A helical minibinder for a nuclease domain from an Anaerolineae bacterium

The target is a Phage-Barnase-EndoU-ColicinE5/D-RelE like nuclease 2 domain-containing protein from an Anaerolineae bacterium, possibly just one domain of it.

Target sequence: MAKKRKSIVPLTPVQEAFERYSELMPAITDVRGERVEFDLGSYDHLLRYEGRIQYIGWIKETLENPDEIRQHFDKRLPFREIYINTIYVSLDDPTGTPFLVVVDRRIVLNFWTAFVPDAGHLRKARRGKLLWKPKN

The binder is an 89-residue minibinder that meets the target with two helices.

Starting sequence: SKEARKARRKEYERKKKKNFKRIPKFKAKKEKLEVKIEKLEKKIKKNGGKNKKEKEELAELLDKFYSPLFKIALAERAIEYLEEELASQ

Structure prediction before any mutation:
């Protein structure tokens, strides 16, 4: 017997994380037309870091509309790619929040992690080989 | 290319196997929590539902119970996607 839809009640953190992560799985098509796949390991990781659950929507936006995509700056990680974006939380505030989405290219693109970088990390990320940038 | 398709099939079979292996672990965790929930529900009935700490503990266990349940659903969704991709090659 199929479960009926529950009444409107505020979601618990676990339910909210499930609903939001279900929007990413099994994959998101990025700005280049490539599928970025998500797995349960990434879900477990996001759940452990409560601050990252609120950024799940930023992951989709950043994969679909990044400012740029760069190869990871560490030459030992040539399979790793960084999507760099600026997220504007308020229409009245021109100051954005830098946001990084990191994926691994291993046969297919696999989501690795996402976070708000500090200034030093952002500078390092921008030193990587440019892979994609919007046209004029 | 032919080699790119072969590598992709191998990777998707690997991912499918990984998800299948995790489902029994989540089911075991779910069952363990069900036992804890049942015991606490019996205790609450014996206490006439008057112990606020016991009710709070039950709410926490129920929330914990949903985690493995949702992970089973996500694993099954991942398997379905991988099977569709493998069938479409």
């Amino acid at each position: 017997m199929a479960k009926k839809r529950k009444s409107i009640v505020p979601l618990t953190p676990v339910q909210e994380a499930f609903e939001r992560y279900s929007e990413l799985m099994p994959a998101i098509t990025d700005v280049r037309g490539e599928r970025v796949e998500f797995d349960l390991g990434s879900y477990d990781h996001l759940l452990r870091y409560e601050g990252r659950i609120q950024y799940i929507g930023w992951i989709k936006e950043t994969l679909e509309n990044p400012d740029e995509i760069r190869q990871h700056f560490d030459k030992r990680l040539p399979f790793r790619e960084i999507y760099i974006n600026t997220i504007y939380v308020s229409l009245d505030d021109p100051t954005g929040t830098p946001f990084l989405v990191v994926v691994d290219r291993r046969i297919v693109l696999n989501f690795w992690t996402a976070f708000v970088p500090d200034a030093g990390h952002l500078r390092k990320a921008r030193r990587g080989k440019l892979l994609w940038k919007p046209k004029n | 290319s032919k080699e790119a398709r072969k590598a992709r099939r191998k990777e998707y079979e690997r991912k499918k196997k990984k998800n299948f292996k995790r489902i029994p672990k989540f089911k075991a965790k779910k069952e363990k929590l069900e036992v804890k929930i049942e015991k606490l529900e019996k205790k609450i009935k014996k206490n006439g539902g008057k112990n606020k700490k016991e009710k709070e503990e039950l709410a926490e266990l129920l929330d914990k119970f949903y985690s493995p349940l949702f992970k089973i659903a996500l694993a099954e969704r991942a398997i379905e996607y991988l099977e569709e991709e493998l069938a479409s090659q």

The site includes a hydrophobic patch on the target's helices, formed by Val14, Phe18, Leu40 and Tyr43, with Asp44 at its edge. Nearby are the target's strand residues Arg35 and Glu37 and loops carrying Met25, Pro26, Ile107 and Val108. All structures and binding changes here are computed predictions, not measurements. Substitutions are always in the binder, and each step is built on and compared with the best design so far, initially the starting sequence.

Step 1, E85L, may render the binder less potent than the starting design, according to the prediction. Glu85, on the binder's second helix, forms a salt bridge with target Arg35, whereas leucine only grazes Arg35 and Glu37. Binder Tyr12 and Tyr81 also lose their hydrogen bonds to target Glu37. An acid probably suits this charged strand surface better than a hydrocarbon, and Glu85 stays.

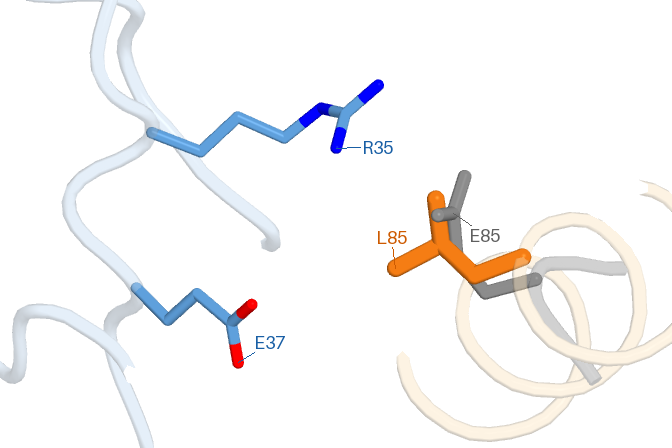
E85L beside target Arg35 and Glu37, with the old side chain in gray, the new one in orange and target residues in blue. Each close-up shows one of several predicted models, with close polar atoms joined by dashes; the discussion ignores those that don't recur across predictions.

Step 2 is F70I. Against the starting design, this variant loses heavily on predicted affinity. The ring of Phe70, in the second helix, rests on target Val14, Gln15 and Phe18. With isoleucine the binder cannot be placed reliably, so there are no new contacts to read. A shorter, branched side chain may cover this patch poorly, and Phe70 is kept.

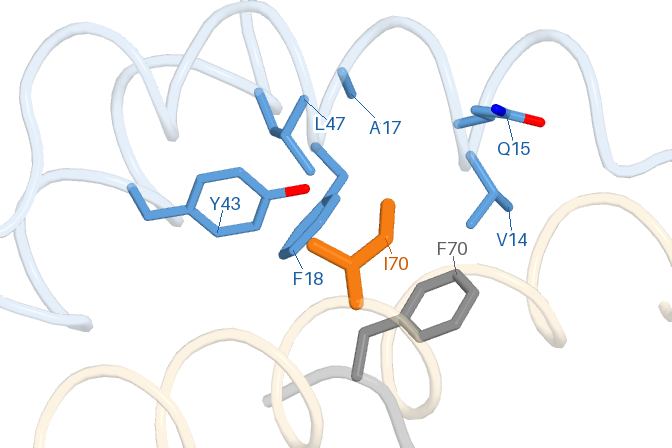
F70I with target Val14, Gln15, Phe18 and Tyr43.

Step 3 adds E11K and K71R to the starting design. The result is predicted to be the weaker binder. In the first helix, Lys11 keeps the glutamate's contact with target Ile107 and adds a hydrogen bond to the backbone of Arg106. In the second, Arg71 lies against target Leu40 and Tyr43 and pairs with Asp44, just as lysine does. Binder Tyr12 loses touch with target Val108, but other contacts form elsewhere. The contacts do not explain the decline, and neither substitution is kept.

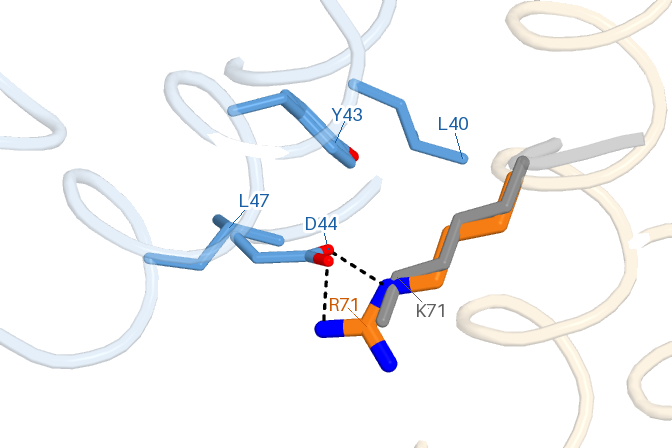
K71R with target Leu40, Tyr43, Asp44 and Leu47.

In step 4, with R77K and E85D present, predicted binding appears essentially unaffected. Arg77, in the second helix, hydrogen-bonds to the target backbone at Ser22 and Met25, while lysine finds no lasting partner here. Asp85 preserves the salt bridge with target Arg35, and binder Tyr81 shifts from target Glu37 toward Met25. This suggests that the arginine's bonds are dispensable and that a shorter acid can serve at position 85. The starting design remains the best so far.

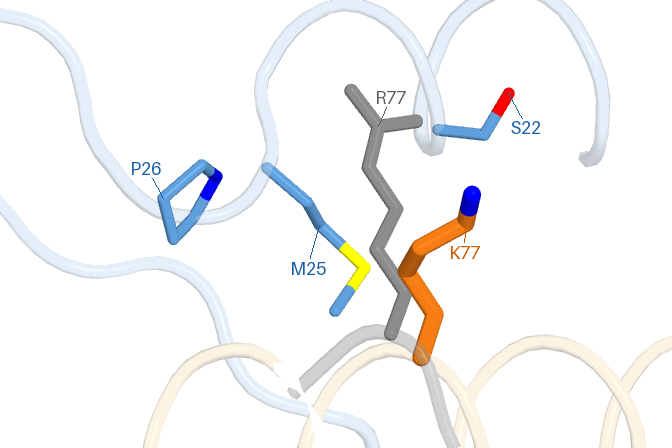
R77K with target Ser22, Met25 and Pro26.

Step 5, R77K with Y81F, is predicted to make the binder more potent than the starting design. Lys77 now hydrogen-bonds to the backbone of target Ser22 and leans on Met25. Further along the helix, Phe81 gives up the tyrosine's hydrogen bonds to target Arg35 and Glu37 and instead lies against both, as well as Pro26. A hydroxyl must shed water to bind, so its bonds may have been worth less than close packing. Y81F is not tested alone, however, and the gain belongs to the pair. Both are carried forward.

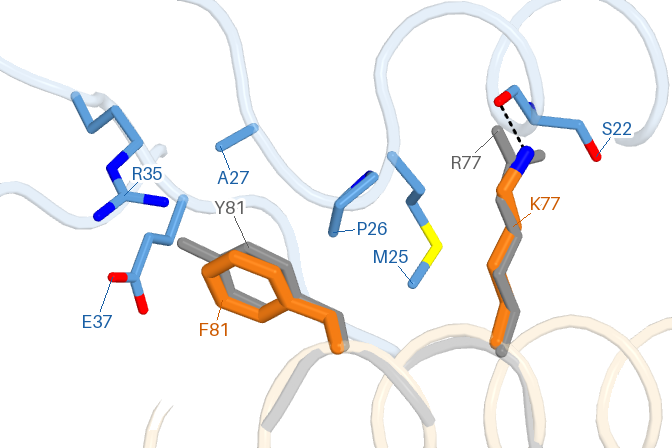
Y81F and R77K with target Ser22, Met25, Pro26, Arg35 and Glu37.

Step 6 is K71Q, and against the best design so far it loses by a wide margin on computed affinity. Lysine does double duty here: its carbon chain lies along target Leu40 and Tyr43, and its charged tip pairs with Asp44. Glutamine retains only a hydrogen bond to Asp44. Losing both the packing and the charge is the likely cost, so Lys71 stays.

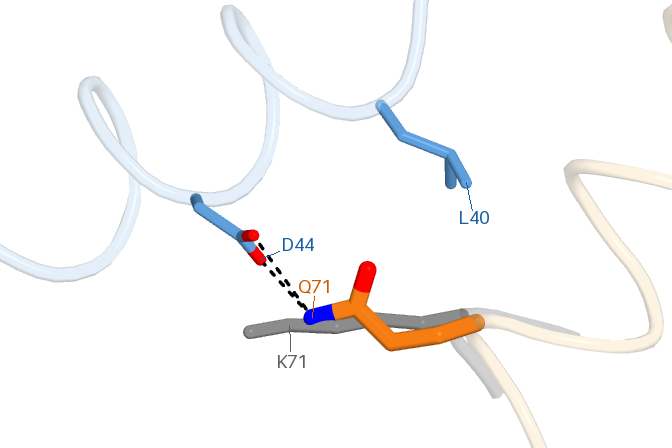
K71Q with target Leu40 and Asp44, the old binder laid onto the new pose.

Step 7 builds K18R and F70P into the best design so far, giving what is modelled as the weaker binder. Lys18, in the first helix, has no regular partner, while arginine reaches a salt bridge with target Asp39. Pro70 touches target Phe18 but not Val14 or Gln15, and binder Arg22 loses its salt bridge with target Asp44. Proline is small and tends to disrupt helices, which makes it a plausible culprit, though the two effects are not separated. Both are dropped.

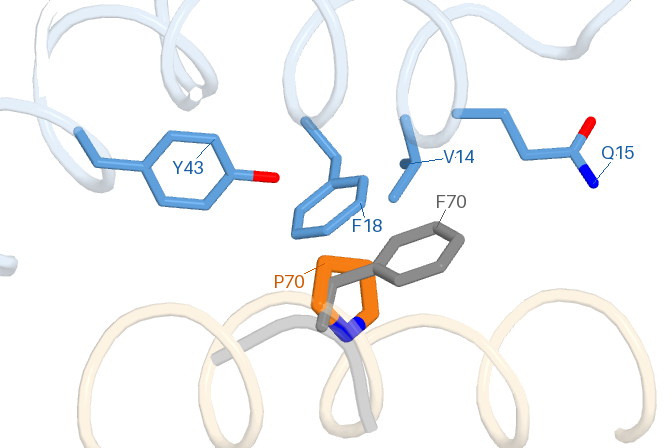
F70P with target Val14, Gln15, Phe18 and Tyr43.

In the presence of L74I, step 8, predicted binding appears enhanced. This second-helix position sits amid target Phe18, Met25, Leu40 and Tyr43. Isoleucine keeps the leucine's contacts with all of these and lets go of Ser22, while a distant salt bridge appears between binder Glu41 and target Arg5. The two side chains are the same size, so a better fit of shape is a reasonable inference, although the contacts do not establish it. Ile74 joins the best design so far.

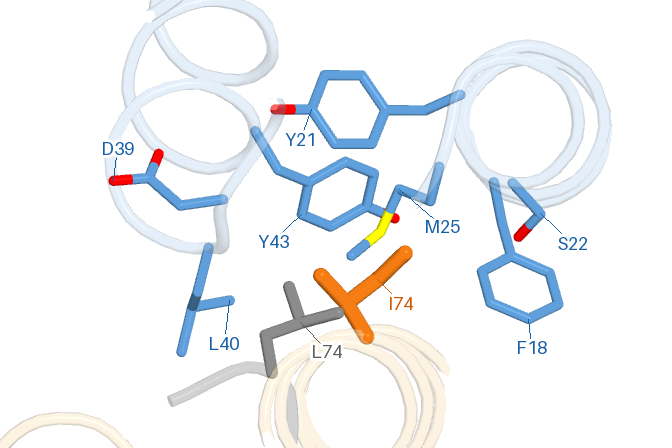
L74I with target Phe18, Ser22, Met25, Leu40 and Tyr43.

Step 9, I37V, is expected to leave the binder about as potent as the best design so far. Ile37, in the first helix, touches Arg5 in the target's N-terminal tail, and the shorter valine no longer holds that contact. It apparently contributes little, and the substitution is not adopted.

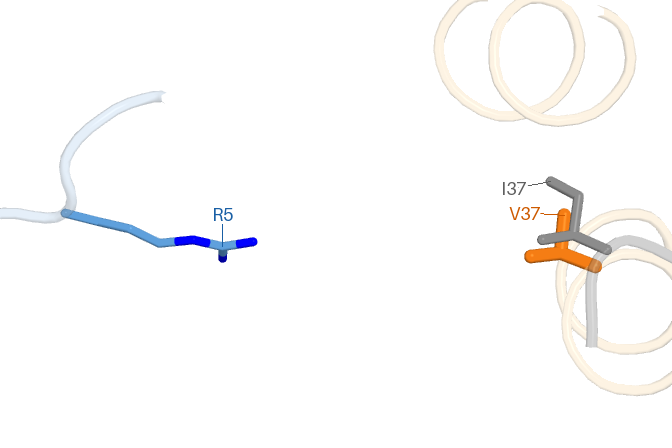
I37V with target Arg5.

Step 10 combines F70V and F81R. Against the best design so far, the variant loses badly on predicted affinity, and no trustworthy bound arrangement emerges. It removes both the ring lying on target Val14, Gln15 and Phe18 and the ring lying on Pro26, Arg35 and Glu37. Arginine might also be repelled by target Arg35, but this step cannot apportion the damage. Both phenylalanines stay.

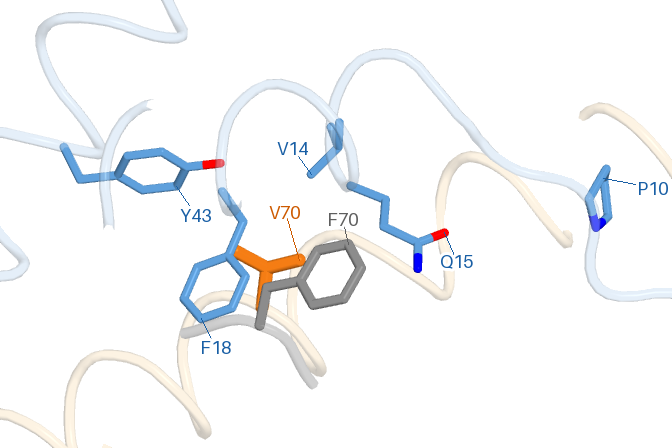
F70V with target Pro10, Val14, Gln15, Phe18 and Tyr43.

Step 11 builds F70V alone into the best design so far, and this is predicted to be the weaker binder. Valine touches target Val14, Phe18 and Tyr43 but leaves Gln15, which binder Tyr66 picks up. Binder Lys71 comes away from target Tyr43. A small aliphatic group seems an incomplete replacement for the ring, and it is not kept. The loss is milder than in step 10, implying that F81R adds harm of its own there.

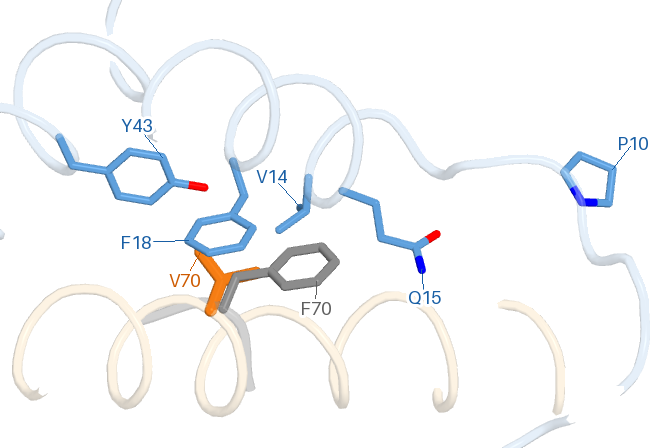
F70V on its own, with target Val14, Gln15, Phe18 and Tyr43.

With E34F and E38Y present in step 12, computed binding appears unaffected. In the first helix, Glu34 has no persistent partner and Glu38 only brushes target Met1 and Arg5. Neither new ring settles on the target, and the salt bridge from binder Glu41 to target Arg5 disappears. The target's charged tail probably offers aromatic groups no pocket, and the glutamates are retained.

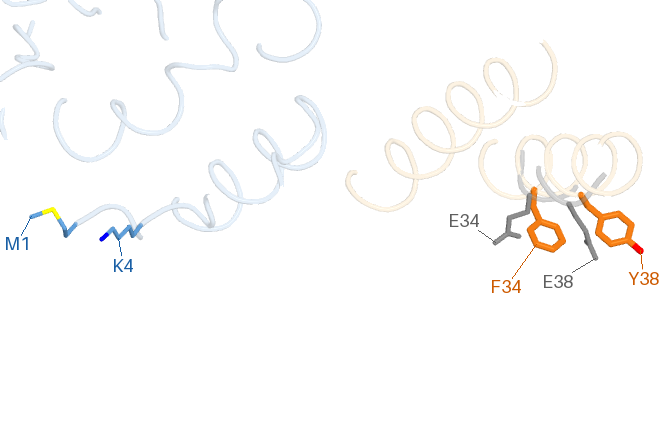
E38Y and E34F with target Met1 and Lys4.

Step 13, I74F with F81N, may render the binder far less potent than the best design so far, with the prediction yielding no dependable complex. Phenylalanine could be too bulky for the space Ile74 fills among target Phe18, Met25, Leu40 and Tyr43. Asparagine, small and polar, would hardly replace the ring against target Pro26, Arg35 and Glu37. Either or both could be responsible, and neither is kept.

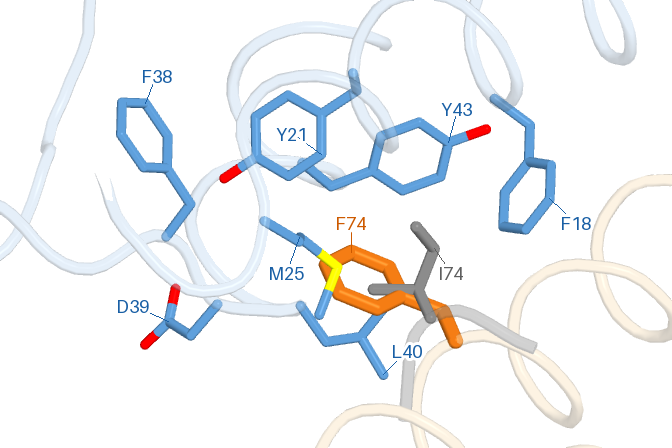
I74F with target Phe18, Tyr21, Met25, Leu40 and Tyr43.

Step 14 is I74V, which loses heavily on predicted affinity against the best design so far. Valine still meets target Phe18, Met25 and Leu40 but falls short of Tyr43. A hydrogen bond from binder Asp63 to target Thr12 and a contact from binder Tyr66 to target Gln15 do not make up for it. Valine branches like isoleucine but has one carbon fewer, so filling the pocket appears to matter, and branching alone is not enough. Ile74 stays.

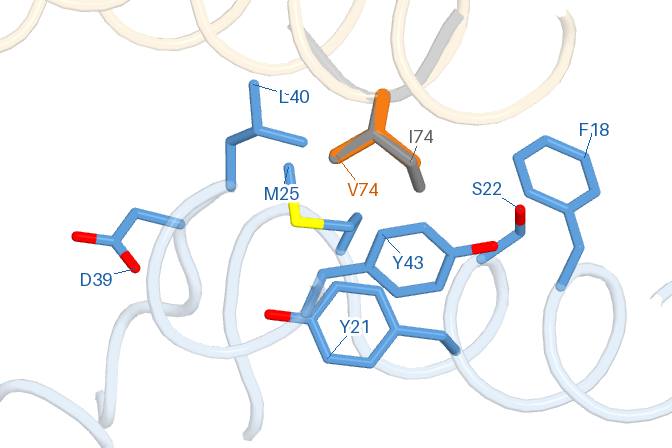
I74V with target Phe18, Met25, Leu40 and Tyr43.

Step 15 builds Y66F and F70L into the best design so far, and the variant is computed to be much the weaker binder. Tyr66, in the second helix, has no consistent contact, and phenylalanine there merely skims target Gln15. Leu70 keeps target Val14 and Phe18 but loses Gln15. This fits the other replacements of Phe70, though Y66F may share the blame. Both are set aside.

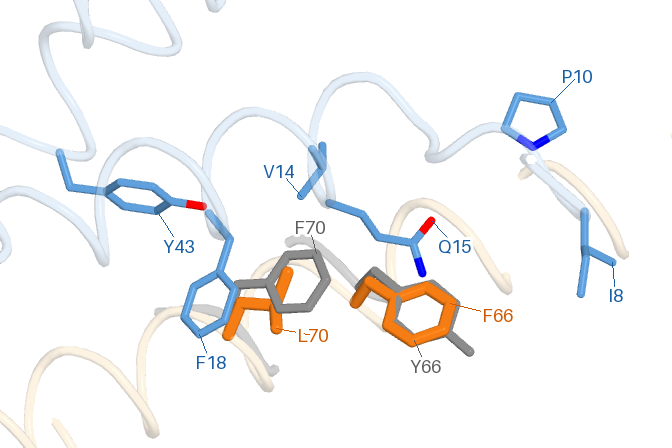
F70L and Y66F with target Pro10, Val14, Gln15 and Phe18.

In the presence of E11L and K30A, step 16, predicted binding appears enhanced. Where Glu11 touches only target Ile107, leucine covers both Ile107 and Val108, although binder Ala7 loses its contact with Ile107. Position 30, also in the first helix, engages the target with neither lysine nor alanine. Setting a hydrophobic side chain against a hydrophobic loop is a plausible explanation, but an indirect effect of alanine, which favors helices, cannot be excluded. Both are carried forward.

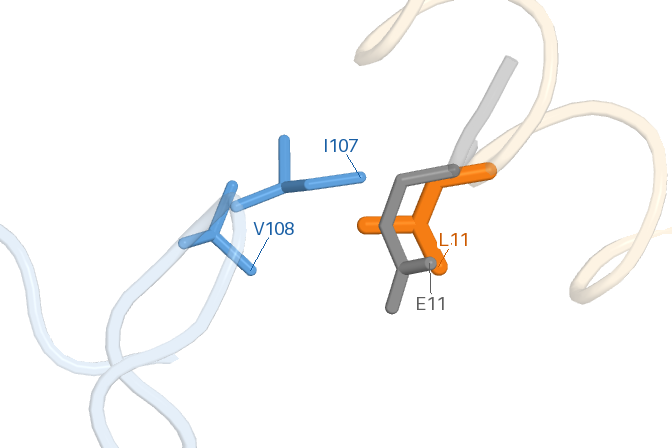
E11L with target Ile107 and Val108.

Step 17, E31G, is predicted to leave potency about level with the best design so far. Glu31, in the first helix, has only a glancing contact with target Met1, and glycine has no lasting one. The position seems peripheral to binding, and Glu31 is left in place.

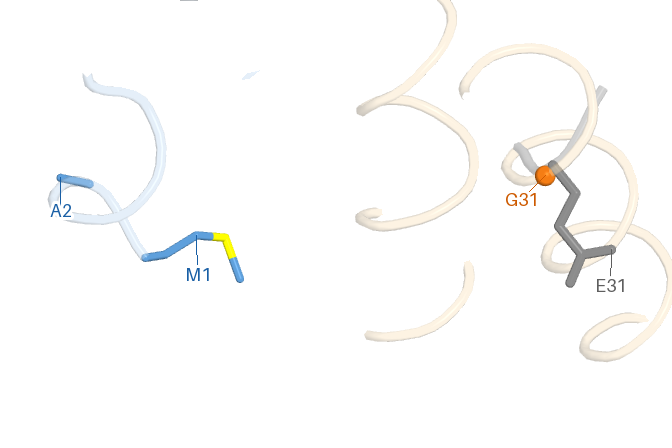
E31G with target Met1 and Ala2.

Step 18 pairs Y12N with E41R, and against the best design so far it loses on modelled affinity. Tyr12 hydrogen-bonds to target Glu37 and rests on Glu37 and Val108, all of which asparagine gives up. Arg41 forfeits the glutamate's salt bridge with target Arg5. Binder Leu11 also slips off target Val108, and binder Phe81 off target Arg35. Since that salt bridge vanishes without evident penalty in step 12, losing the tyrosine is the likelier cause, though charge reversal could cost extra. Neither substitution is kept.

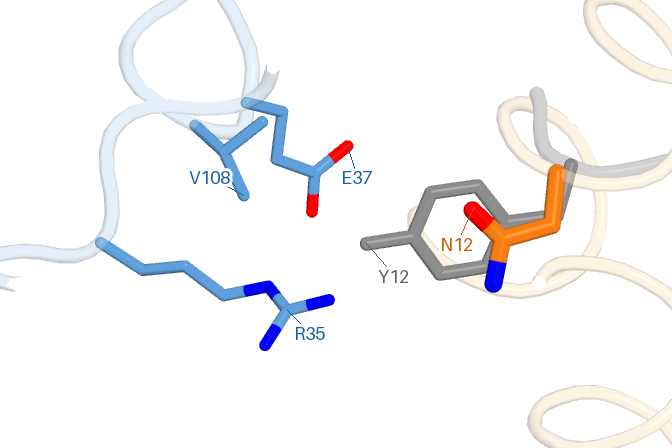
Y12N with target Arg35, Glu37 and Val108.

Step 19 builds E34K into the best design so far, and the variant is predicted to be neither stronger nor weaker. In this background Glu34 lies against target Lys3, while lysine makes no stable contact. Tolerance of a reversed charge again suggests that the target's tail contributes little. Glu34 stays.

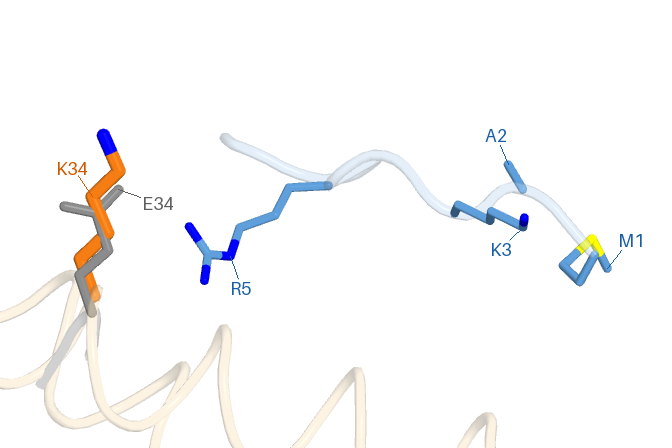
E34K with target Met1, Ala2, Lys3 and Arg5.

The best design overall is the one from step 16, carrying E11L, K30A, L74I, R77K and Y81F. It is predicted to bind far better than the starting design, and its interface is modelled with confidence.

Final sequence: SKEARKARRKLYERKKKKNFKRIPKFKAKAEKLEVKIEKLEKKIKKNGGKNKKEKEELAELLDKFYSPLFKIAIAEKAIEFLEEELASQ

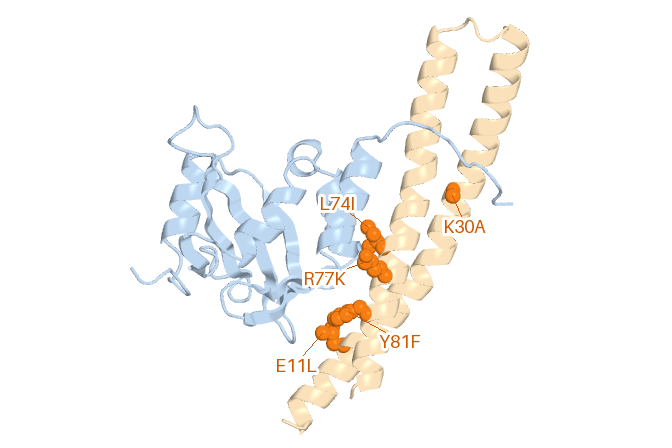
The whole final complex, with the target in pale blue, the binder in pale orange and side chains that differ from the start as orange spheres.

For this target, the predictions favor a closely fitted core on the binder's second helix. Position 70 wants phenylalanine over target Val14, Gln15 and Phe18. Position 74 wants isoleucine among target Phe18, Met25, Leu40 and Tyr43, with leucine second and valine far behind. Position 71 is best served by lysine, running along target Leu40 and Tyr43 to Asp44. Beyond the core, the predictions favor Lys77 together with Phe81 near target Met25 and Pro26, and an acid at position 85 facing target Arg35.

On the first helix, they favor Leu11, tested alongside Ala30, against target Ile107 and Val108, and keeping Tyr12 against target Glu37. Binder Lys15 and Arg22 pair with target Glu37 and Asp44 but are never varied. The changes to avoid are giving up the ring at 70, shrinking 74, and removing the charge at 71 or 85. A bulky residue at 74 and polar replacements at 81 are also suspect, though tested only in pairs. Substitutions at binder positions 31, 34, 37 and 38, facing the target's tail, bring no predicted gain.